# Mutating a minibinder against a Streptomyces RICIN domain-containing protein

The target is a RICIN domain-containing protein from Streptomyces.

Target sequence: MRVLSRVLIVVAGVALSSGHACPSVAVSQDASVLVTRTLKNLGTQGCLSDEGQDIAAVDECAAGSTRQQWDVSGPAIAQRLRNVATGQCLSDGGEGVAVMGPCGEPPHVEPASLWVGTGPEGARQFRNLVTGQCLAAIPGITVAVIGQCSDATNQQWGTAG

Starting binder sequence: MFRFRLRRFSRRERRFLRRFLKRLRRLQQRAVRGDPSAAEEFKRLLKRMAREVFKRPFRKDPRLYRRFLKKGGLRELFRFIRLIA

Backbone model:
């Protein structure tokens, strides 16, 4: 006789985390819904792109391309960059290369897919939470790269506007 | 998907490629910080590395060369760099 001890509790509910509903006049989860935006490098004028490969790209900006549209979510100290076309998240792939991979769900989000976003909307810098290095572009290079953070414009990303 | 396998390269060839990679990484750090001469040298070294690495495999497998051309060769080179690091 088989002893079947399968307790699979699938709770498909709206997971309201305790205390996450802030005062109605303050920031709410609905108020943090991200507008789709582009990320244009101020040093190279290229746009961050996911071309359906495992390496993130910086390509000539193409208006309306969902591969160049990004949902930036989360607090400034731990932001995610999700590509609209692929649903993939940007991460530091090691060896100085930015890569695309599955977005995780909390609490199982890969820390290398989290970025500290600083600076104004027109000149954002994204520093990787794990490596402490910054997302960048290099003139003439179509691969998104990672390197030592500085105030150089090729580490600054603005929204198209 | 364009794939490189390390077994295609001898130990000597892999050692040589790793020396290129070290130089590329040093140039990358300077280029990311906005050094325009480092950016130009980085681009030049990448293209030279692509010629040295991909010409040999491409002579043995012409379909690899055609796929490299269609897939934006610099991205394929970076994928290869990740494999040999």
């Amino acid at each position: 006789m088989r002893v079947l001890s399968r307790v699979l509790i699938v709770v498909a509910g709206v997971a309201l985390s305790s205390g996450h509903a802030c005062p109605s006049v303050a920031v709410s989860q609905d108020a943090s819904v991200l507008v789709t935006r582009t990320l244009k490098n101020l040093g190279t004028q290229g746009c961050l792109s996911d071309e359906g490969q495992d390496i993130a790209a910086v390509d000539e900006c193409a208006a309306g391309s969902t591969r160049q549209q990004w949902d930036v979510s989360g607090p400034a100290i731990a932001q995610r960059l999700r590509n609209v076309a692929t649903g993939q998240c940007l991460s530091d792939g090691g060896e100085g290369v930015a890569v695309m991979g599955p977005c995780g769900e909390p609490p199982h989000v890969e820390p290398a897919s989290l970025w500290v976003g600083t600076g104004p909307e027109g000149a954002r810098q994204f520093r990787n939470l794990v490596t402490g290095q910054c997302l960048a572009a290099i003139p003439g290079i179509t691969v998104a790269v990672i390197g030592q953070c500085s105030d150089a414009t090729n580490q600054q990303w603005g929204t198209a506007g | 998907m364009f794939r490189f396998r390390l077994r295609r390269f001898s130990r000597r060839e892999r050692r040589f490629l790793r020396r290129f990679l070290k130089r590329l990484r040093r140039l990358q750090q300077r280029a990311v910080r906005g050094d325009p001469s480092a950016a130009e040298e980085f681009k030049r070294l990448l293209k030279r590395m692509a010629r040295e690495v991909f010409k040999r495999p491409f002579r043995k497998d012409p379909r690899l060369y055609r796929r490299f051309l269609k897939k934006g060769g610099l991205r394929e080179l970076f994928r290869f760099i990740r494999l040999i690091a």

All structures and binding changes here are computed predictions, not measurements.

## Helix 4

Binder Phe78 rests against target Val97 and Val143, while binder Arg79 forms a salt bridge with target Asp54. Is Phe78→Trp + Arg79→Tyr expected to bind more tightly or more loosely than the parent sequence, the best design so far?

Prediction: More loosely. Trp78 still meets both valines, but Tyr79 only grazes Asp54 and Ile55, and binder Arg82 loses its hydrogen bond to the target's Gly93 backbone. The missing charge pair may matter, though neither mutation is tested alone.

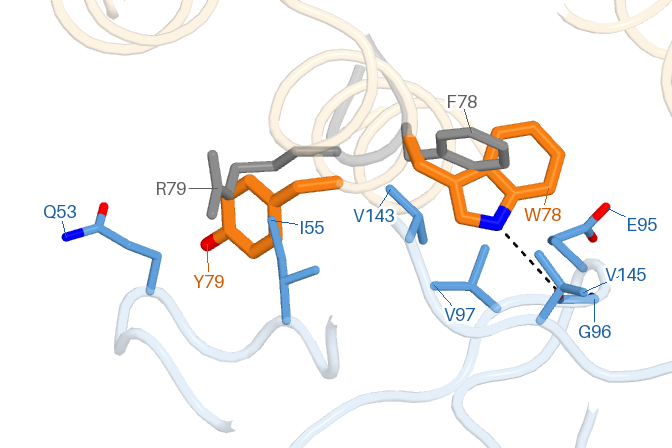
Phe78→Trp + Arg79→Tyr, with old side chains in gray, new ones in orange and target residues, including Ile55, Val97 and Val143, in blue. Dashes in these pictures mark polar contacts in a single prediction; the description keeps to bonds found in a majority of the models.

Binder Leu74 just brushes target Ile141, Thr142 and Val143. Does Leu74→Tyr affect predicted binding?

Prediction: It seems to: binding improves. Tyr74 lies against Ile141, probably because the ring reaches hydrophobic surface that leucine hardly covers. Nearby, binder Arg75 gains a salt bridge to target Glu51, and binder Arg79 a hydrogen bond to target Gln53. This mutant becomes the parent sequence.

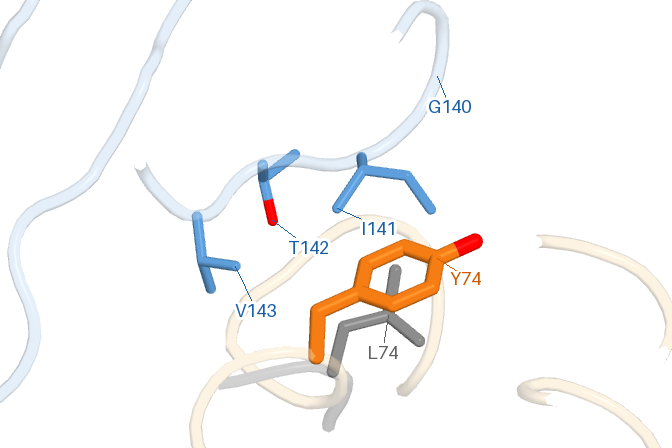
Leu74→Tyr beside target Ile141, Thr142 and Val143.

Binder Arg79 now bonds to target Gln53 and Asp54, whereas Met1, at the binder's tip, has no lasting contact. Is Met1→Gln + Arg79→Ala predicted to be the better binder?

Prediction: No, it ranks worse. Ala79 merely skims target Ile55, and binder Arg75 switches from target Glu51 to Asp59. Since Gln1 also stays off the target, losing Arg79's polar bonds is the likelier cause.

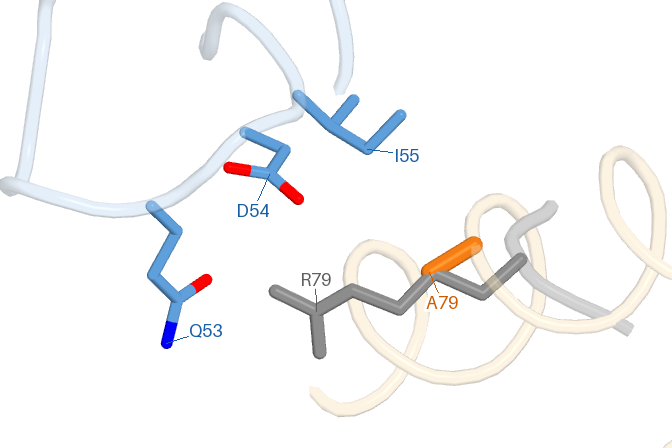
Arg79→Ala near target Gln53, Asp54 and Ile55.

## Helices 1 and 4

In helix 1, binder Arg33 hydrogen-bonds to target Gln148 and leans on Ser150. Binder Phe78 covers target Val97 and Val143. Is Arg33→Lys + Phe78→Ile modelled as tighter or looser than the parent sequence?

Prediction: Looser. Lys33 keeps the bond to Gln148 but leaves Ser150, and Ile78 reaches only Val97. A smaller, branched side chain may be unable to span both valines, although either mutation could contribute.

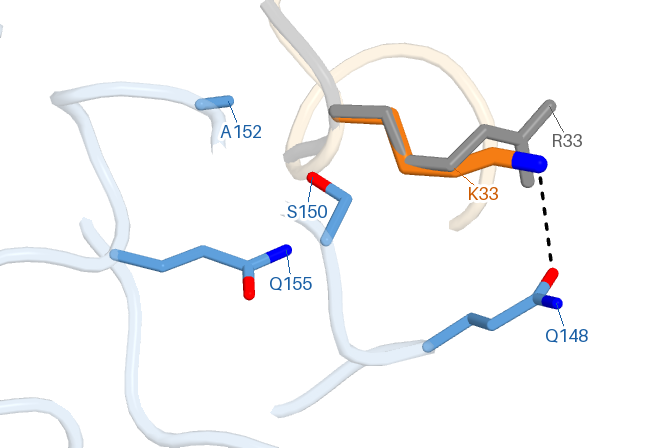
Arg33→Lys near target Gln148 and Ser150.

Binder Arg82 hydrogen-bonds to the target's Gly93 backbone and lies along Glu95 and Val97, while binder Arg33 meets target Gln148 and Ser150. Does Arg33→Gln + Arg82→Leu alter computed binding?

Prediction: It doesn't appear to. Gln33 hydrogen-bonds to Ser150 and the Gln148 backbone, and Leu82 retains the Val97 contact. Neutral side chains that preserve some contact seem adequate here, even though binder Arg75 loses its bridge to target Glu51. The parent sequence stays.

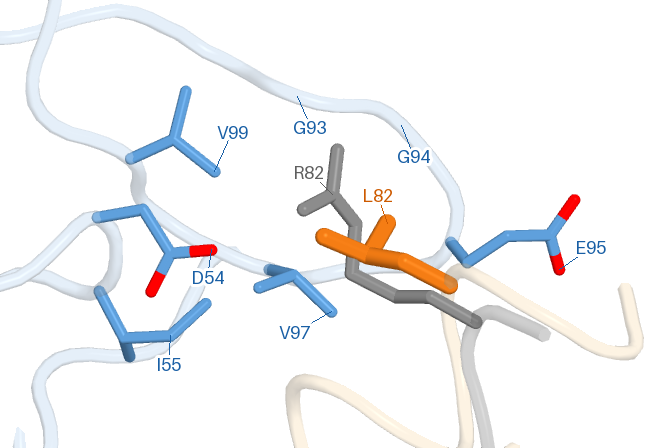
Arg82→Leu near target Gly93, Glu95 and Val97.

Binder Phe78 and Arg82 both touch target Val97, with Phe78 extending to Val143 and Arg82 to Gly93 and Glu95. Is Phe78→Asp + Arg82→Gln predicted to bind better?

Prediction: No, far worse. Asp78 sits close to the like-charged Glu95, which Gln82 scarcely reaches. The binder shifts, and its Tyr74 moves from target Ile141 to Val97. Charge repulsion and lost hydrophobic cover plausibly act together.

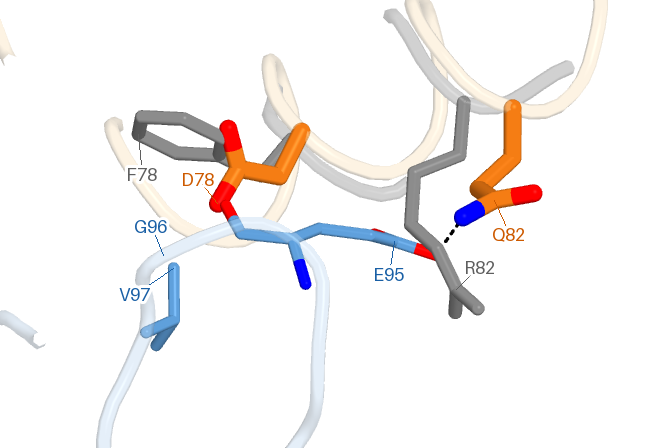
Phe78→Asp + Arg82→Gln near target Glu95, Gly96 and Val97, with the old binder overlaid on the new pose.

Binder Arg82 runs past target Glu95 and Val97 and bonds to Gly93. Relative to the parent sequence, is Arg82→Tyr alone expected to tighten or loosen binding?

Prediction: It loosens binding. Tyr82 finds no stable contact, and binder Arg75 lets go of target Glu51, Gln53 and Ile55. Leucine is tolerated at 82 alongside Gln33, so the trouble may be the bulky, rigid ring more than the missing charge.

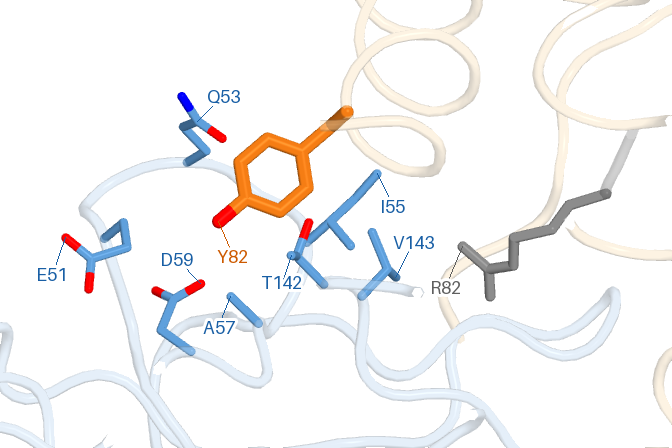
Arg82→Tyr, with the old binder overlaid on the new pose and target Glu51, Gln53 and Ile55 among the residues drawn.

## Helix 2 and the flanking arginines

In helix 2, binder Leu46 makes glancing contact with target Ile141. Does Leu46→Val change predicted binding?

Prediction: It seems to: binding weakens. Val46 has no persistent target contact, and binder Arg75 and Arg79 lose their bonds to target Glu51 and Gln53, respectively. Valine is shorter and less suited to helices, so it may disturb the binder's own packing.

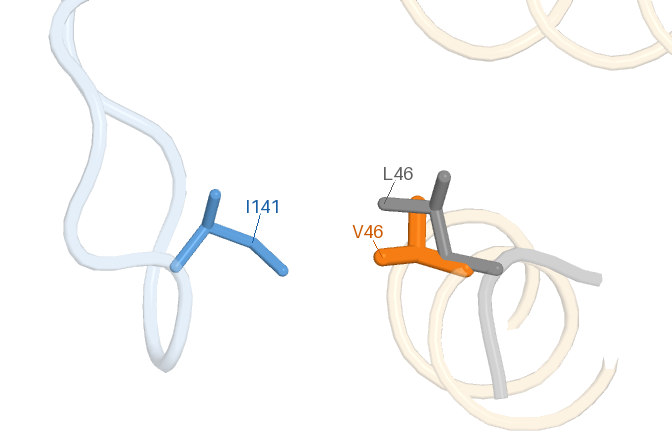
Leu46→Val beside target Ile141.

Binder Arg33 offers a hydrogen bond to target Gln148 and contact with Ser150. Is Arg33→Met the better binder in the model?

Prediction: No, it is comparable, and the parent sequence is kept. Met33 lies against both residues without the hydrogen bond. This single mutation suggests that position 33 needs neither that bond nor a positive charge.

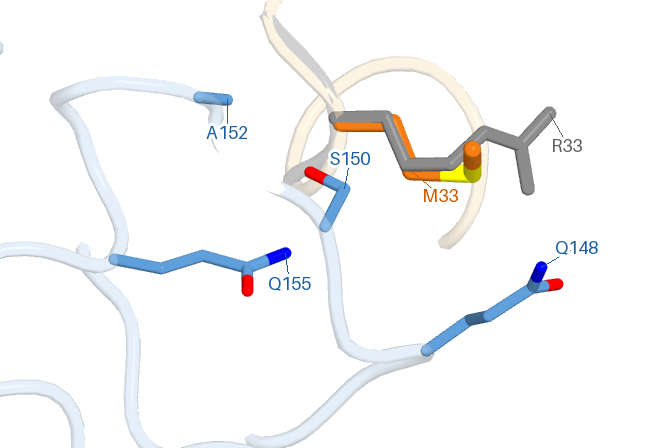
Arg33→Met near target Gln148 and Ser150.

Binder Arg75 pairs with target Glu51 and touches Gln53 and Ile55, while binder Arg79 bonds to target Asp54 and Gln53. Is Arg75→Glu + Arg79→Glu computed to be tighter or looser than the parent sequence?

Prediction: Looser. Both glutamates touch Ile55, and Glu75 also meets target Val143, but the salt bridges vanish and Glu79 sits near the negative Asp54. This acidic patch probably favors positive partners.

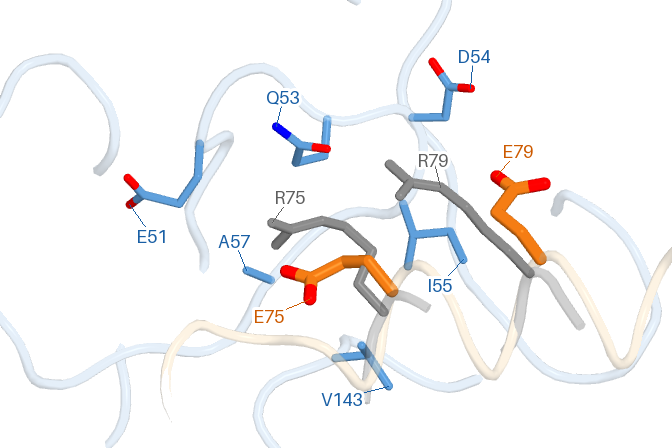
Arg75→Glu + Arg79→Glu near target Glu51, Gln53, Asp54 and Ile55.

## The periphery of the interface

Binder Lys60, in a loop, and Leu83, in helix 4, have no regular contact with the target. Does Lys60→Gly + Leu83→Asp affect modelled binding?

Prediction: It seems to: binding improves. Neither new residue engages the target, but binder Val32 gains contact with target Gln155, and binder Lys70 with target Thr142. The effect is presumably indirect, and the contacts do not reveal which mutation is responsible. Both are carried into the new parent sequence.

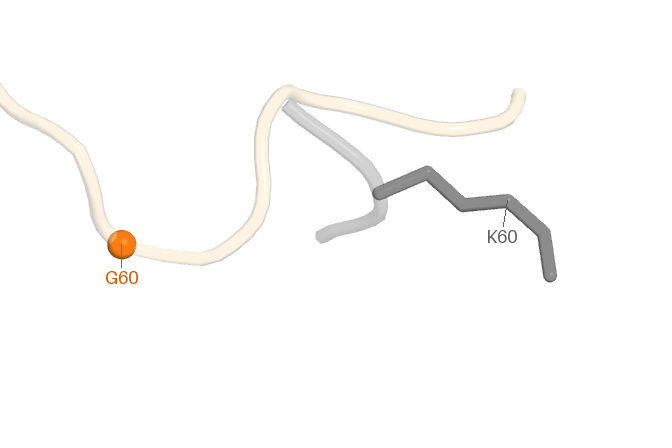
Lys60→Gly, with the old binder overlaid on the new pose and no target residue close enough to draw.

Binder Lys22, in helix 1, and Tyr65, in helix 3, also lack steady target contacts. Is Lys22→Arg + Tyr65→Phe predicted to bind better?

Prediction: No, worse. Both positions remain off the target. Binder Arg75 loses its bridge to target Glu51, but that also happens in a mutant with comparable predicted binding, so the contacts leave this decline unexplained.

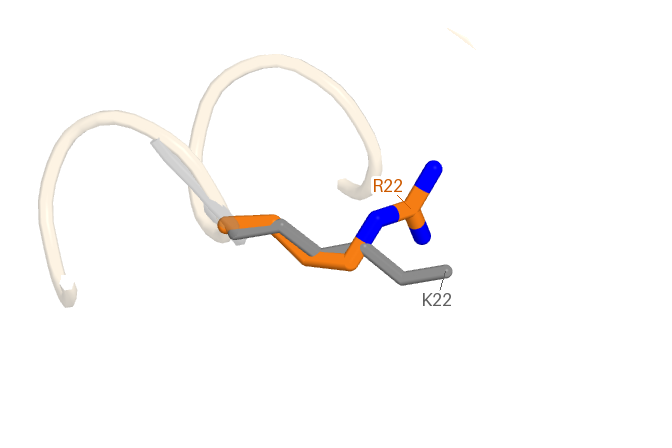
Lys22→Arg, with no target residue near enough to show.

## The ends of helices 1 and 4

Binder Val32 nestles among target Ala136, Ile138, Gly147 and Gln155, its backbone bonding to Asn154 and Gln155. Its neighbor Arg33 meets target Gln148 and Ser150. Is Val32→Ser + Arg33→Ser expected to be tighter or looser than the parent sequence?

Prediction: Looser. Ser32 keeps the backbone bonds but loses the packing, while Ser33 makes backbone-mediated bonds with Gln148 and Ser150. Because position 33 accepts other side chains, the loss of valine's hydrophobic fit is the leading suspect, though it is not isolated.

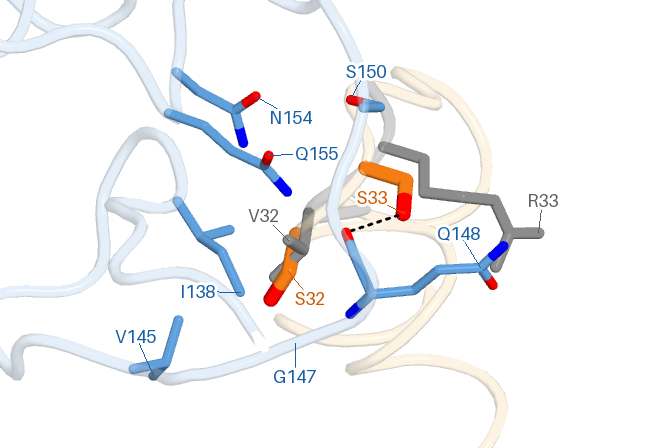
Val32→Ser + Arg33→Ser near target Ile138, Gly147, Gln148, Ser150, Asn154 and Gln155.

Binder Arg79 bridges to target Asp54, and binder Arg82 contacts target Gly93, Glu95 and Val97. Does Arg79→Ala + Arg82→Tyr influence predicted binding?

Prediction: It seems to: binding weakens sharply. Ala79 hardly reaches target Ile55, and Tyr82 rests on Glu95 and Val97 without bonding to Gly93. Binder Arg75 trades target Glu51 for Asp59, and binder Lys70 leaves target Thr142, suggesting a disturbance beyond the mutated sites.

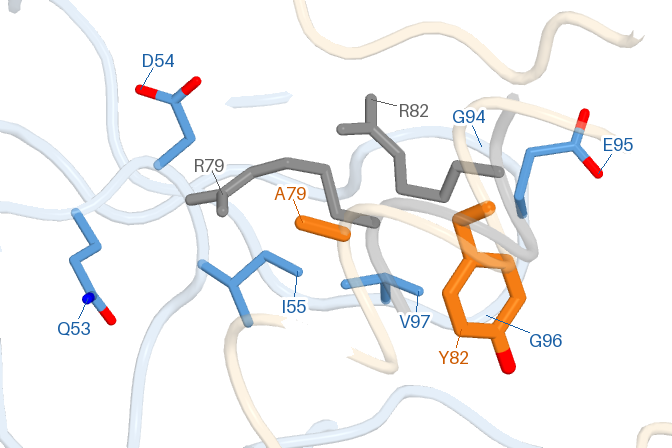
Arg79→Ala + Arg82→Tyr near target Asp54, Ile55, Glu95 and Val97.

In the parent sequence carrying Gly60 and Asp83, binder Arg82 bonds to target Gly93 and lies over Glu95 and Val97. Is Arg82→Tyr by itself predicted to be the better binder here?

Prediction: No, far worse, so a large drop does not require Ala79. Tyr82 touches Glu95 and Val97 but lacks the Gly93 bond. Binder Arg75 loses its Glu51 salt bridge and Gln53 contact on the target, and binder Lys70 leaves target Thr142. Whether or not it touches the target, the ring seems to unsettle helix 4.

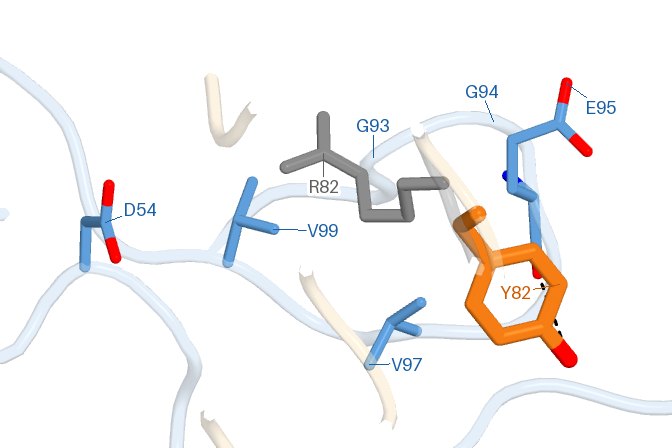
Arg82→Tyr near target Gly93, Glu95 and Val97.

## What the target wants from a binder

The best design carries Lys60→Gly + Leu74→Tyr + Leu83→Asp and is predicted to bind far better than the start, with a confidently modelled interface.

Final binder sequence: MFRFRLRRFSRRERRFLRRFLKRLRRLQQRAVRGDPSAAEEFKRLLKRMAREVFKRPFRGDPRLYRRFLKKGGYRELFRFIRDIA

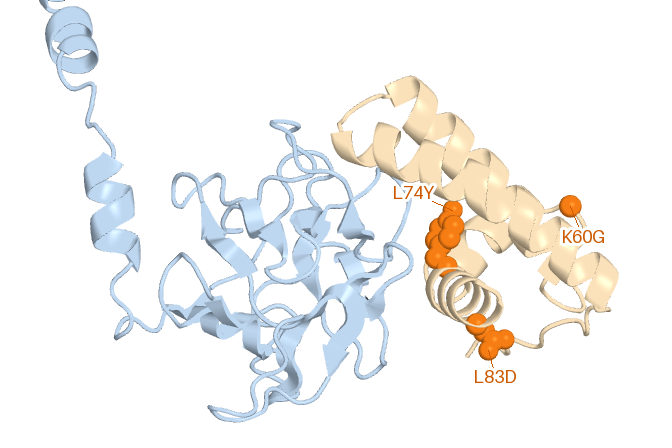
The final complex, with the target pale blue, the binder pale orange and side chains that differ from the start as orange spheres.

On binder helix 1, the predictions favor a compact hydrophobic residue at 32, fitted against target Ala136 and Ile138. Binder Gln28 and Gln29, never mutated, hydrogen-bond to the target backbone, and position 33 accepts arginine, methionine or glutamine. On helix 2, binder Phe42 and Lys43 cover target Ile138 and Ile141, and position 46 prefers leucine to valine.

On binder helix 4, they favor tyrosine at 74 against target Ile141, phenylalanine at 78 by Val143, and arginines at 75 and 79 facing Glu51 and Asp54. The evidence for 75, 78 and 79 comes only from double mutants. Position 82 suits arginine, or possibly leucine, over target Val97. Away from the target, binder Gly60 and Asp83 are favored as a pair.

The predictions argue against tyrosine at binder position 82, serines at 32 and 33 together, and acidic side chains at 75, 78 or 79, close to the target's own negative charges.